Reading a minibinder interface on NADH-quinone oxidoreductase subunit C

A tyrosine sits between two methionines on a loop of our target, bacterial NADH-quinone oxidoreductase subunit C, offering both a ring to pack against and a hydroxyl for hydrogen bonds. Facing it is a three-helix minibinder of 94 residues. All structures and binding outcomes here come from computation, and none has been measured.

Target sequence: MEIKELLQQKLKEQFPETDFEFSEFREELTIKFPKEKVVEISSFLKSDTELEFIQCSDVTAIDWAKRKNRFTIVYNIYSFKNDFRLRLKADVDESDCSIDSVSLVWKAANWQERETYDMYGINFNGHPDLRRMYMPEDFEHYPLRKDFPLLGIPGSLPLPKK

Starting binder: DDEEFIEEIKHELDRMKVMLMVFRYFIAKVKDPDGREKAERLAEKLANMFERMKKMLKAFEKADDDDEVAEEHFERYRELKEEFAEARREFRAQ

Computed backbone of the complex, before any changes:
Amino acid sequence: MEIKELLQQKLKEQFPETDFEFSEFREELTIKFPKEKVVEISSFLKSDTELEFIQCSDVTAIDWAKRKNRFTIVYNIYSFKNDFRLRLKADVDESDCSIDSVSLVWKAANWQERETYDMYGINFNGHPDLRRMYMPEDFEHYPLRKDFPLLGIPGSLPLPKK
Amino acid sequence: DDEEFIEEIKHELDRMKVMLMVFRYFIAKVKDPDGREKAERLAEKLANMFERMKKMLKAFEKADDDDEVAEEHFERYRELKEEFAEARREFRAQ
Repeated sequence: MEIKELLQQKLKEQFPETDFEFSEFREELTIKFPKEKVVEISSFLKSDTELEFIQCSDVTAIDWAKRKNRFTIVYNIYSFKNDFRLRLKADVDESDCSIDSVSLVWKAANWQERETYDMYGINFNGHPDLRRMYMPEDFEHYPLRKDFPLLGIPGSLPLPKK
Repeated sequence: DDEEFIEEIKHELDRMKVMLMVFRYFIAKVKDPDGREKAERLAEKLANMFERMKKMLKAFEKADDDDEVAEEHFERYRELKEEFAEARREFRAQ
């Protein structure tokens, strides 16, 4: 309870002009903000001496298919100091399908952003080595996109089907 | 709210399903026999966790207004999700 209030207070003080959306489900706190703020907010959450979110355990995305902001990038971060998990969300529009990399904030985000890029085709600006992770570099599709042809084509990955 | 979060969990399960297909594709390309065997064992472990997580989500949805039963299934789902993430990290190292 106190950490949740402290977190909201610090974010509003540090980023007074940022529109945060706070939500909670069964003790899972989520903070949503404009994608342009991801590096600033991530850096603050990591370095603030009372927060210390020093671990990024996952970077993923949700494909909402036909929404204007088609993708939501989801970050799962952790503070050992506070024993507290936090989810971060930022929407990404398909027409500008990119977000700044947080790989310089959390080194673990490096491979997780590559995986997200490989699966969804979301670019991570400033990533030191953004390339496909599982699929061949010349693979023309993103397997986790809703429009990937899995419908009616079992084993539709284009290279040797096993 | 429960509806929105359940939808996000369903997206996560769909992601895991596709990731398992991607992992099986990737395993076929591993040339080192020991590395391939380790990757296959991890993929089987991941597939079992995925099936268990699906069962936990169904049980959670069935619990309806019984908050105590719903909480038990959700906590087990969360534990399996963390185990899945850990096994995925090991798979990447292969």

That tyrosine is target Y134. Binder helix 1 runs from target F25, past I62 and L144, to the tyrosine's loop. Helix 3 runs alongside, from target R26 to W111, while helix 2 contributes F60. Each step applies binder mutations to the best design so far, initially the starting sequence.

1. Do E7S, A28S and R78M make a better or a worse binder? Neither; predicted binding stays comparable, and the starting design is kept. On helix 3, R78 forms a salt bridge with target E28 and a hydrogen bond to the target R26 backbone, but lies near the like-charged target R85. Methionine simply packs against that arginine, so lost attraction may be offset by relieved repulsion. Positions 7 and 28 have little or no target contact.

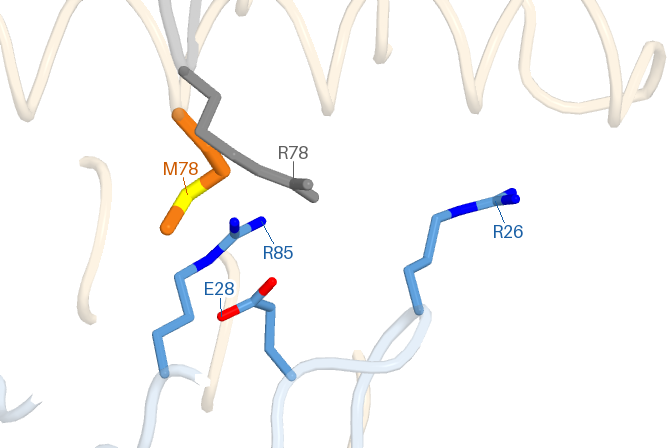
R78M beside target R26, E28 and R85, with the old side chain gray, the new one orange and target residues blue. Here and below, any dashes link polar atoms that lie close in one sampled model; some don't hold up in repeat predictions, and the text doesn't count them.

2. What effect do H11N, M19G and R88N have? A very unfavourable one: predicted binding suffers badly. Beforehand, H11 packs on target I62 and W64, M19 lies against target E115, M119, Y134 and L144, and R88 pairs with target D58 and E115. The variant cannot be placed reliably. Glycine removes a side chain and tends to destabilise helices, while asparagine lacks arginine's charge and reach, so several losses may add up.

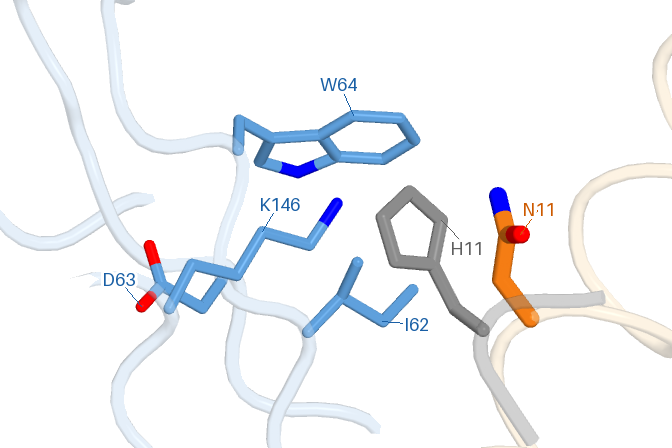
H11N with target I62, W64 and K146.

3. Is the D2K, E8Y, F23R variant worse than the best design so far? Yes, it is predicted to be worse. On helix 1, E8 has salt bridges to target R87 and K89; tyrosine instead hydrogen-bonds to target D58 and N76. R23 loses the phenylalanine's contact with target Y134, while position 2 stays on target F25. The binder shifts, suggesting that the new hydrogen bonds do not repay the lost charge pairing and packing.

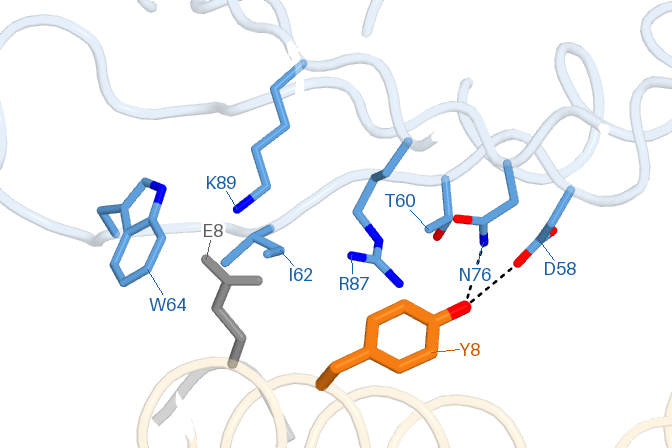
E8Y among target D58, N76, R87 and K89.

4. Is the D1S, M21I variant a poorer binder? No, it is predicted to be better, and both mutations are carried forward. Position 1 makes no lasting target contact. Position 21, on helix 1, moves from target L150 to L157. A branched, less flexible side chain may suit this greasy edge, but the contacts do not clearly explain the gain.

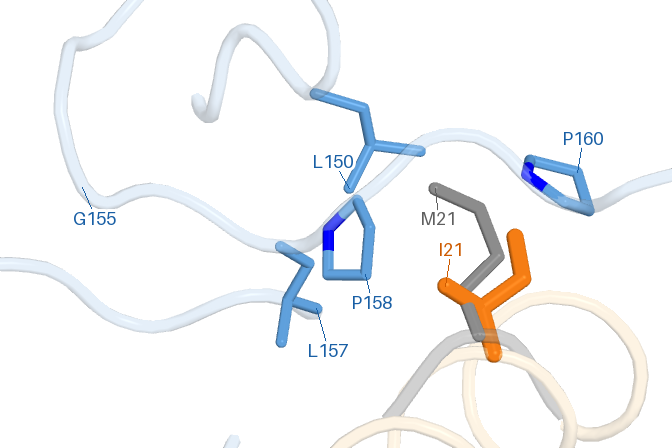
M21I near target L150 and L157.

5. Do F5L, E71F and F91R give a tighter or a looser binder? Much looser, by prediction. Before mutation, F5 packs on target F25, E28 and R87, E71 pairs with target R26, and F91 rests on target Y134. No dependable pose emerges afterwards. Losing aromatic packing at both ends of the site along with a salt bridge is a plausible cause.

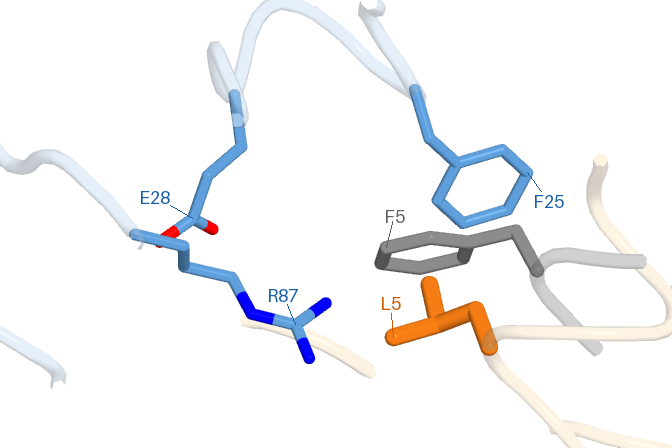
F5L with target F25, E28 and R87.

6. With H11I, F60Y and E71D, does the binder hold more tightly or more loosely? More loosely, the model says. I11 retains packing on target I62 and W64 but cannot make histidine's hydrogen bond to target K146. Y60 gains a hydrogen bond to target R26 and leaves target F25. D71 keeps its salt bridge, though binder R78 loses its backbone hydrogen bond. The cost cannot be assigned to any one mutation.

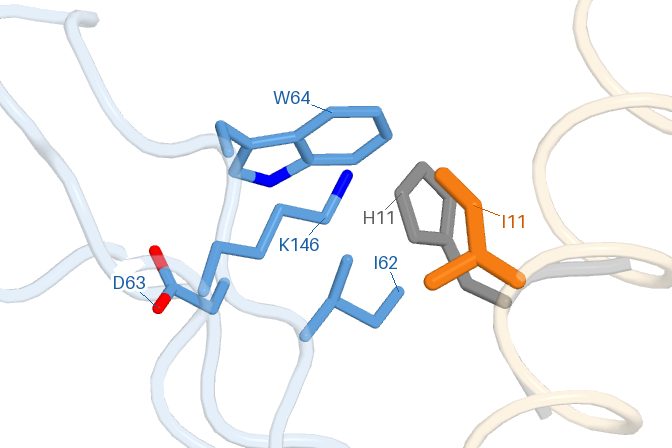
H11I beside target I62, W64 and K146.

7. Do I21F, F23I and F91Y make the binder better or worse? Worse, in the prediction. F21 reaches target L159 and P160 instead of L157, I23 loses hold of target Y134, and Y91 keeps it. The pose shifts, and binder H11 loses target W64 and K146. As in step 3, removing the ring at 23 accompanies a loss, hinting that an aromatic fits best there.

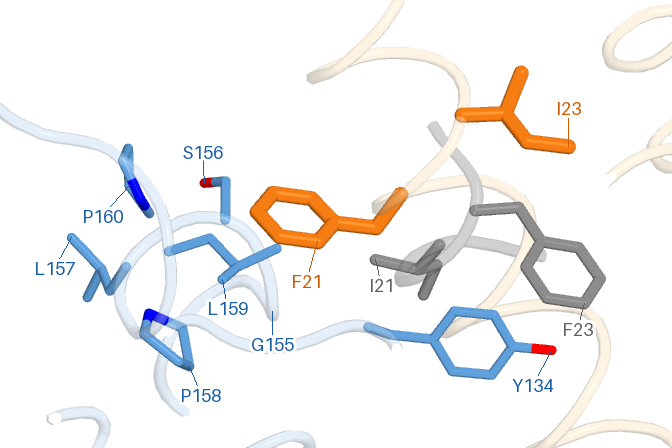
I21F and F23I with target Y134, L157, L159 and P160.

8. How do V22P and F60T affect binding? Very unfavourably, according to the model. V22 packs on target M119 and Y134, whereas proline retains only the tyrosine. T60 gives up the phenylalanine's packing on target F25 and R26, and the binder shifts. Proline lacks the backbone hydrogen a helix needs, so it may distort helix 1 at the heart of the interface.

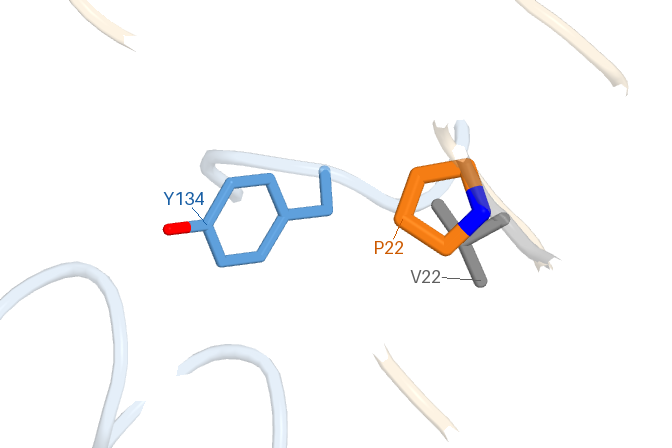
V22P beside target Y134, with the old binder laid onto the new pose.

9. Is the F23Q, F26Y, R92E variant worse at binding? Yes, it is expected to be far worse. F23 and F26 both pack on target Y134, and R92, near the end of helix 3, lies on target W111 and M133. The new arrangement is too uncertain to read. Making the tyrosine's partners more polar could weaken packing, and E92 may be repelled by target E115.

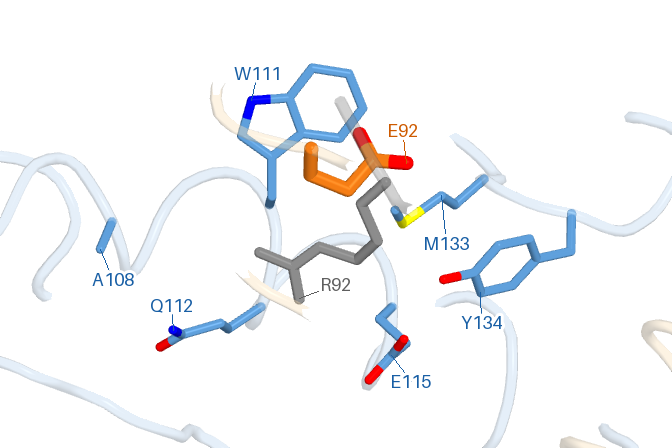
R92E near target W111, E115 and M133, with the variant laid onto the earlier design's pose.

10. Do E71Q and R88I yield a poorer binder? Yes, a poorer one is predicted. Q71 still hydrogen-bonds to target R26 and packs against it, but the salt bridge is gone. R88 spans target D58 and E115, whereas isoleucine finds no lasting partner. Both changes remove complementary charge from helix 3, the likely reason for the decline.

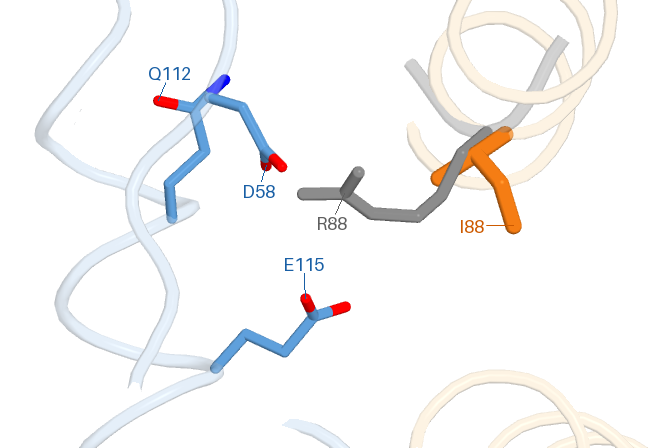
R88I facing target D58 and E115.

11. Is the R15E, R78L, E82Q variant tighter or looser? Neither; modelled affinity is about level, and the mutations are set aside. E15 gives up arginine's salt bridge to target E115 but hydrogen-bonds to target Y120 and the D63 backbone, still packing on target L144. L78 packs on target E28 without charge pairing or repulsion from target R85, which now pairs with binder E75. Position 82 remains marginal. New polar contacts apparently compensate for the old.

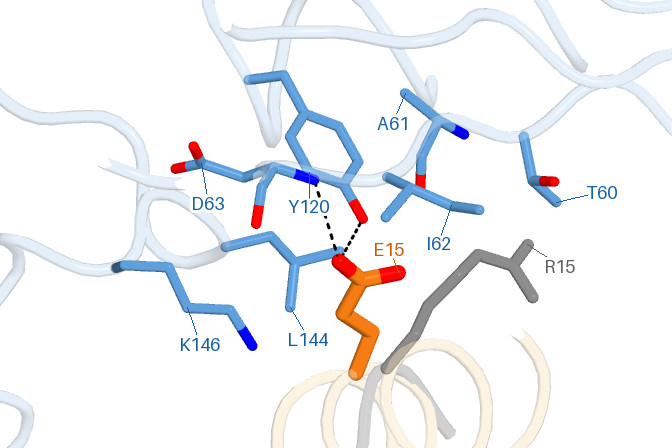
R15E among target T60, D63, Y120 and L144.

12. Do R15L, F60G and F91L make the binder grip more tightly or more loosely? Far more loosely, by computation, with no trustworthy pose. Leucine at 15 can make neither arginine's salt bridge nor glutamate's hydrogen bonds. Glycine removes the ring lying on target F25 and R26, and L91 replaces an aromatic partner of target Y134. Losing F60 might also weaken the binder's own fold.

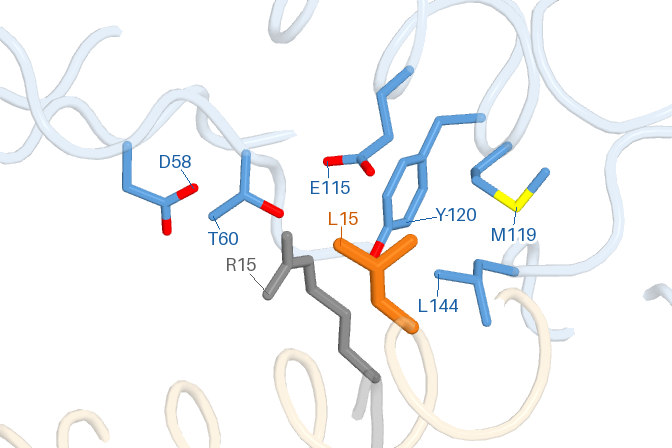
R15L near target T60, E115 and L144.

13. Is the binder better or worse with M19W, V22M and Y25V? It is predicted to be worse. In the middle of helix 1, W19 hydrogen-bonds to target E115 and Y134 but loses target M119 and L144. M22 reaches target M135 and P143 while leaving Y134, and V25 trades target M135 and P136 for P160. Binder R88 also loses its bridge to target D58. The bulkier residues may disturb a close fit.

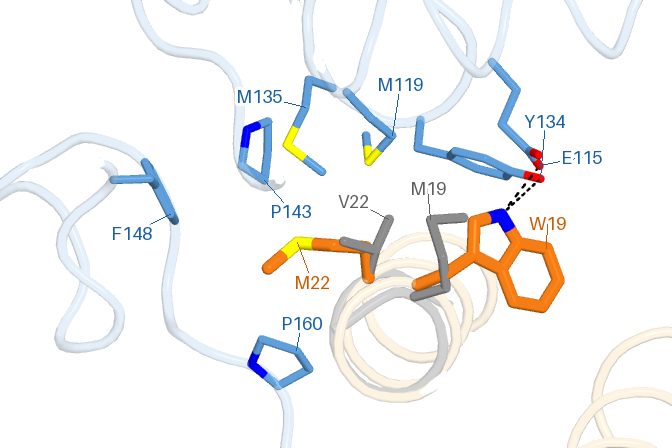
M19W and V22M with target E115, M119, Y134, M135 and P143.

14. What do E8D, E12K and F26H do to binding? They harm it greatly in the model, which cannot settle on a pose. E8 pairs with target R87 and K89, and E12 with that same arginine. Aspartate shortens the reach, and lysine brings a like charge to this basic patch. Histidine also offers target Y134 a more polar ring than F26 does. Any of these could contribute.

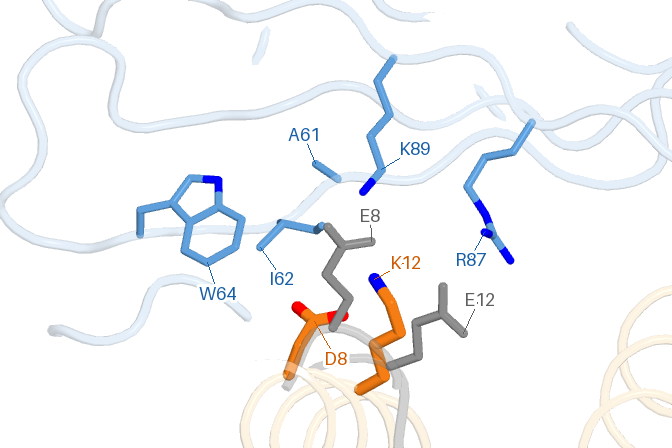
E8D and E12K beside target I62, R87 and K89.

15. Is the F23W, D67E, R92A variant worse than the best design so far? No, it is predicted to be better, and all three mutations are kept. W23 offers target Y134 a broader ring, E67 preserves the salt bridge to target R26, and A92 stays on target W111 while releasing M133. Binder R15 gains a hydrogen bond to target T60 and V22 reaches target M135, although the start of helix 1 loses some packing. Better seating around the tyrosine is a reasonable guess.

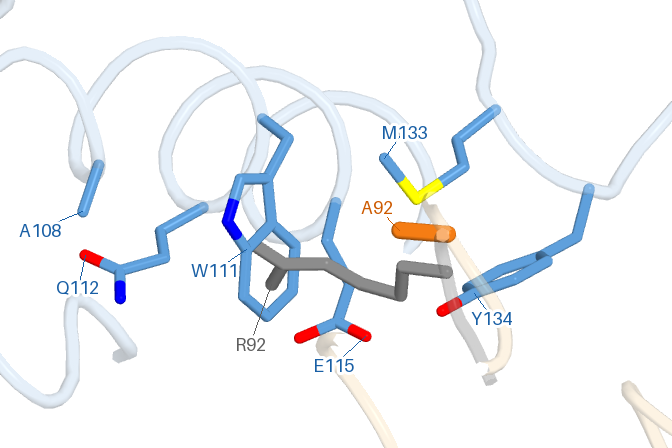
R92A near target W111, M133 and Y134.

16. Is the F26Y, F74K, R89F variant a poorer binder? Yes, poorer by prediction. Positions 26 and 89 keep their respective partners, target Y134 and W111. On helix 3, F74 covers target F25, R26 and E28, but lysine contacts only the arginine, hydrogen-bonding to its backbone. Binder E67 loses its salt bridge there too. Replacing a broad ring with positive charge beside an arginine probably hurts.

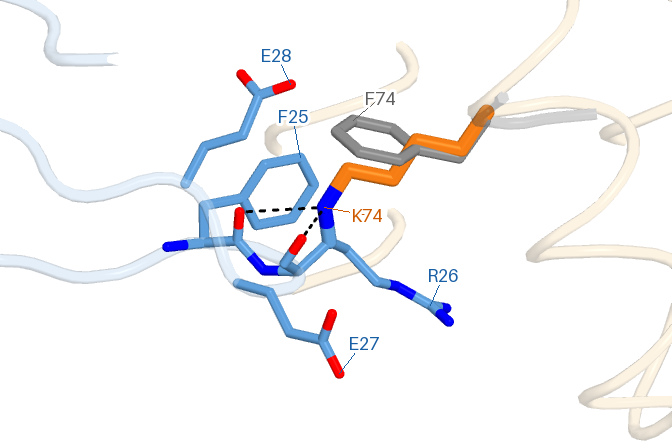
F74K with target F25, R26 and E28.

17. Do H11F, I21M and E67D tighten or loosen binding? Neither; computed affinity is similar, so the step 15 design stays. F11 loses histidine's hydrogen bond to the target A61 backbone but adds packing on target W64. M21 rests on target L157 and L159, and D67 still pairs with target R26. These positions seem tolerant, and the return to methionine cautions against crediting step 4 to isoleucine alone.

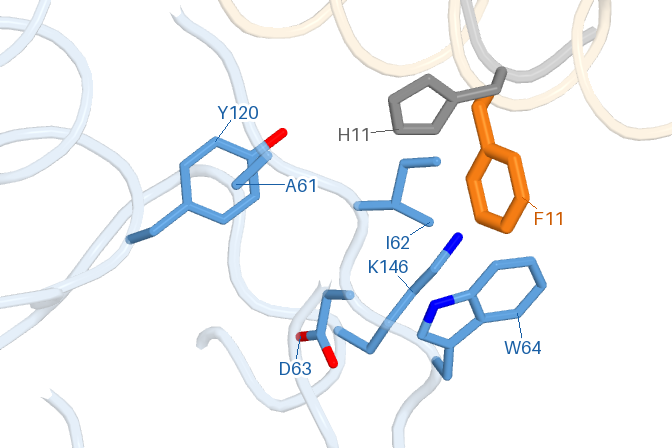
H11F beside target A61, I62 and W64.

18. With H11I, A70L and A85N, is the target held more tightly or more loosely? More tightly, the model predicts, and the mutations are retained. I11 loses the backbone hydrogen bond and only grazes target I62. Position 70 just brushes target R26, before and after. N85 now packs on target D58, where a polar side chain may fit well, but these contacts do not fully explain the gain. H11I also appears in the unfavourable step 6, so its companions or background evidently matter.

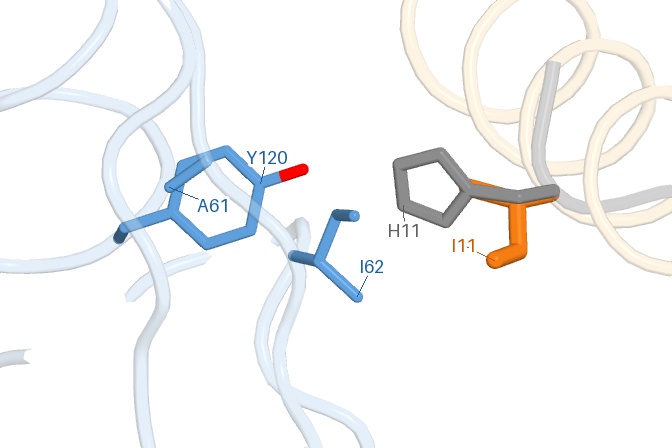
H11I near target A61, I62 and Y120.

The best design overall carries D1S, H11I, M21I, F23W, D67E, A70L, A85N and R92A. It is predicted to bind far better than the start, with a confidently modelled interface.

Final binder: SDEEFIEEIKIELDRMKVMLIVWRYFIAKVKDPDGREKAERLAEKLANMFERMKKMLKAFEKADDDEEVLEEHFERYRELKEEFNEARREFAAQ

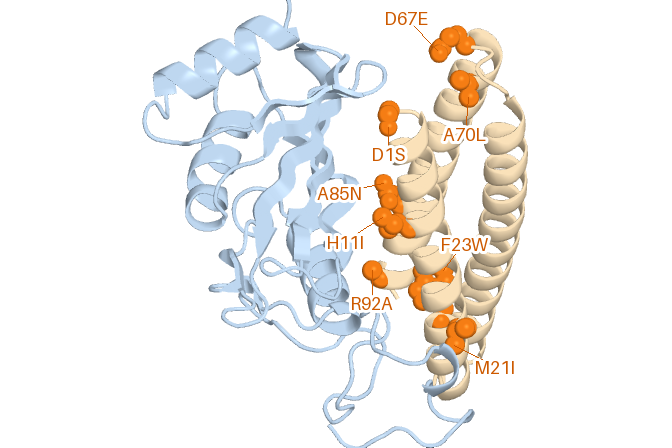
The final complex, with the target pale blue, the binder pale orange and side chains that differ from the start as orange spheres.

What does this target want? Because mutations come in groups, each preference is an inference. The predictions favor an aromatic cluster around target Y134, supplied by binder W23, F26 and F91. Beside it, they favor moderately sized hydrophobic residues, binder V18, M19 and V22, over target M119, P143 and L144, with binder Y25 on target M135 and P136. At the other end, they favor keeping binder F5 and F74 against target F25, with F60 retained on helix 2.

The favored charges complement the target: binder R88 for target D58 and E115, acids at binder 8 and 12 near target R87, and acids at 67 and 71 for target R26. Binder 15 seems to suit a long polar side chain, while 11, 21 and 78 allow more variety, and alanine suffices at 92. The predictions argue against glycine or proline at helical contact positions, extra bulk at 19 and 22 together, stripping away the aromatic rings, and placing positive charge beside the target's arginines.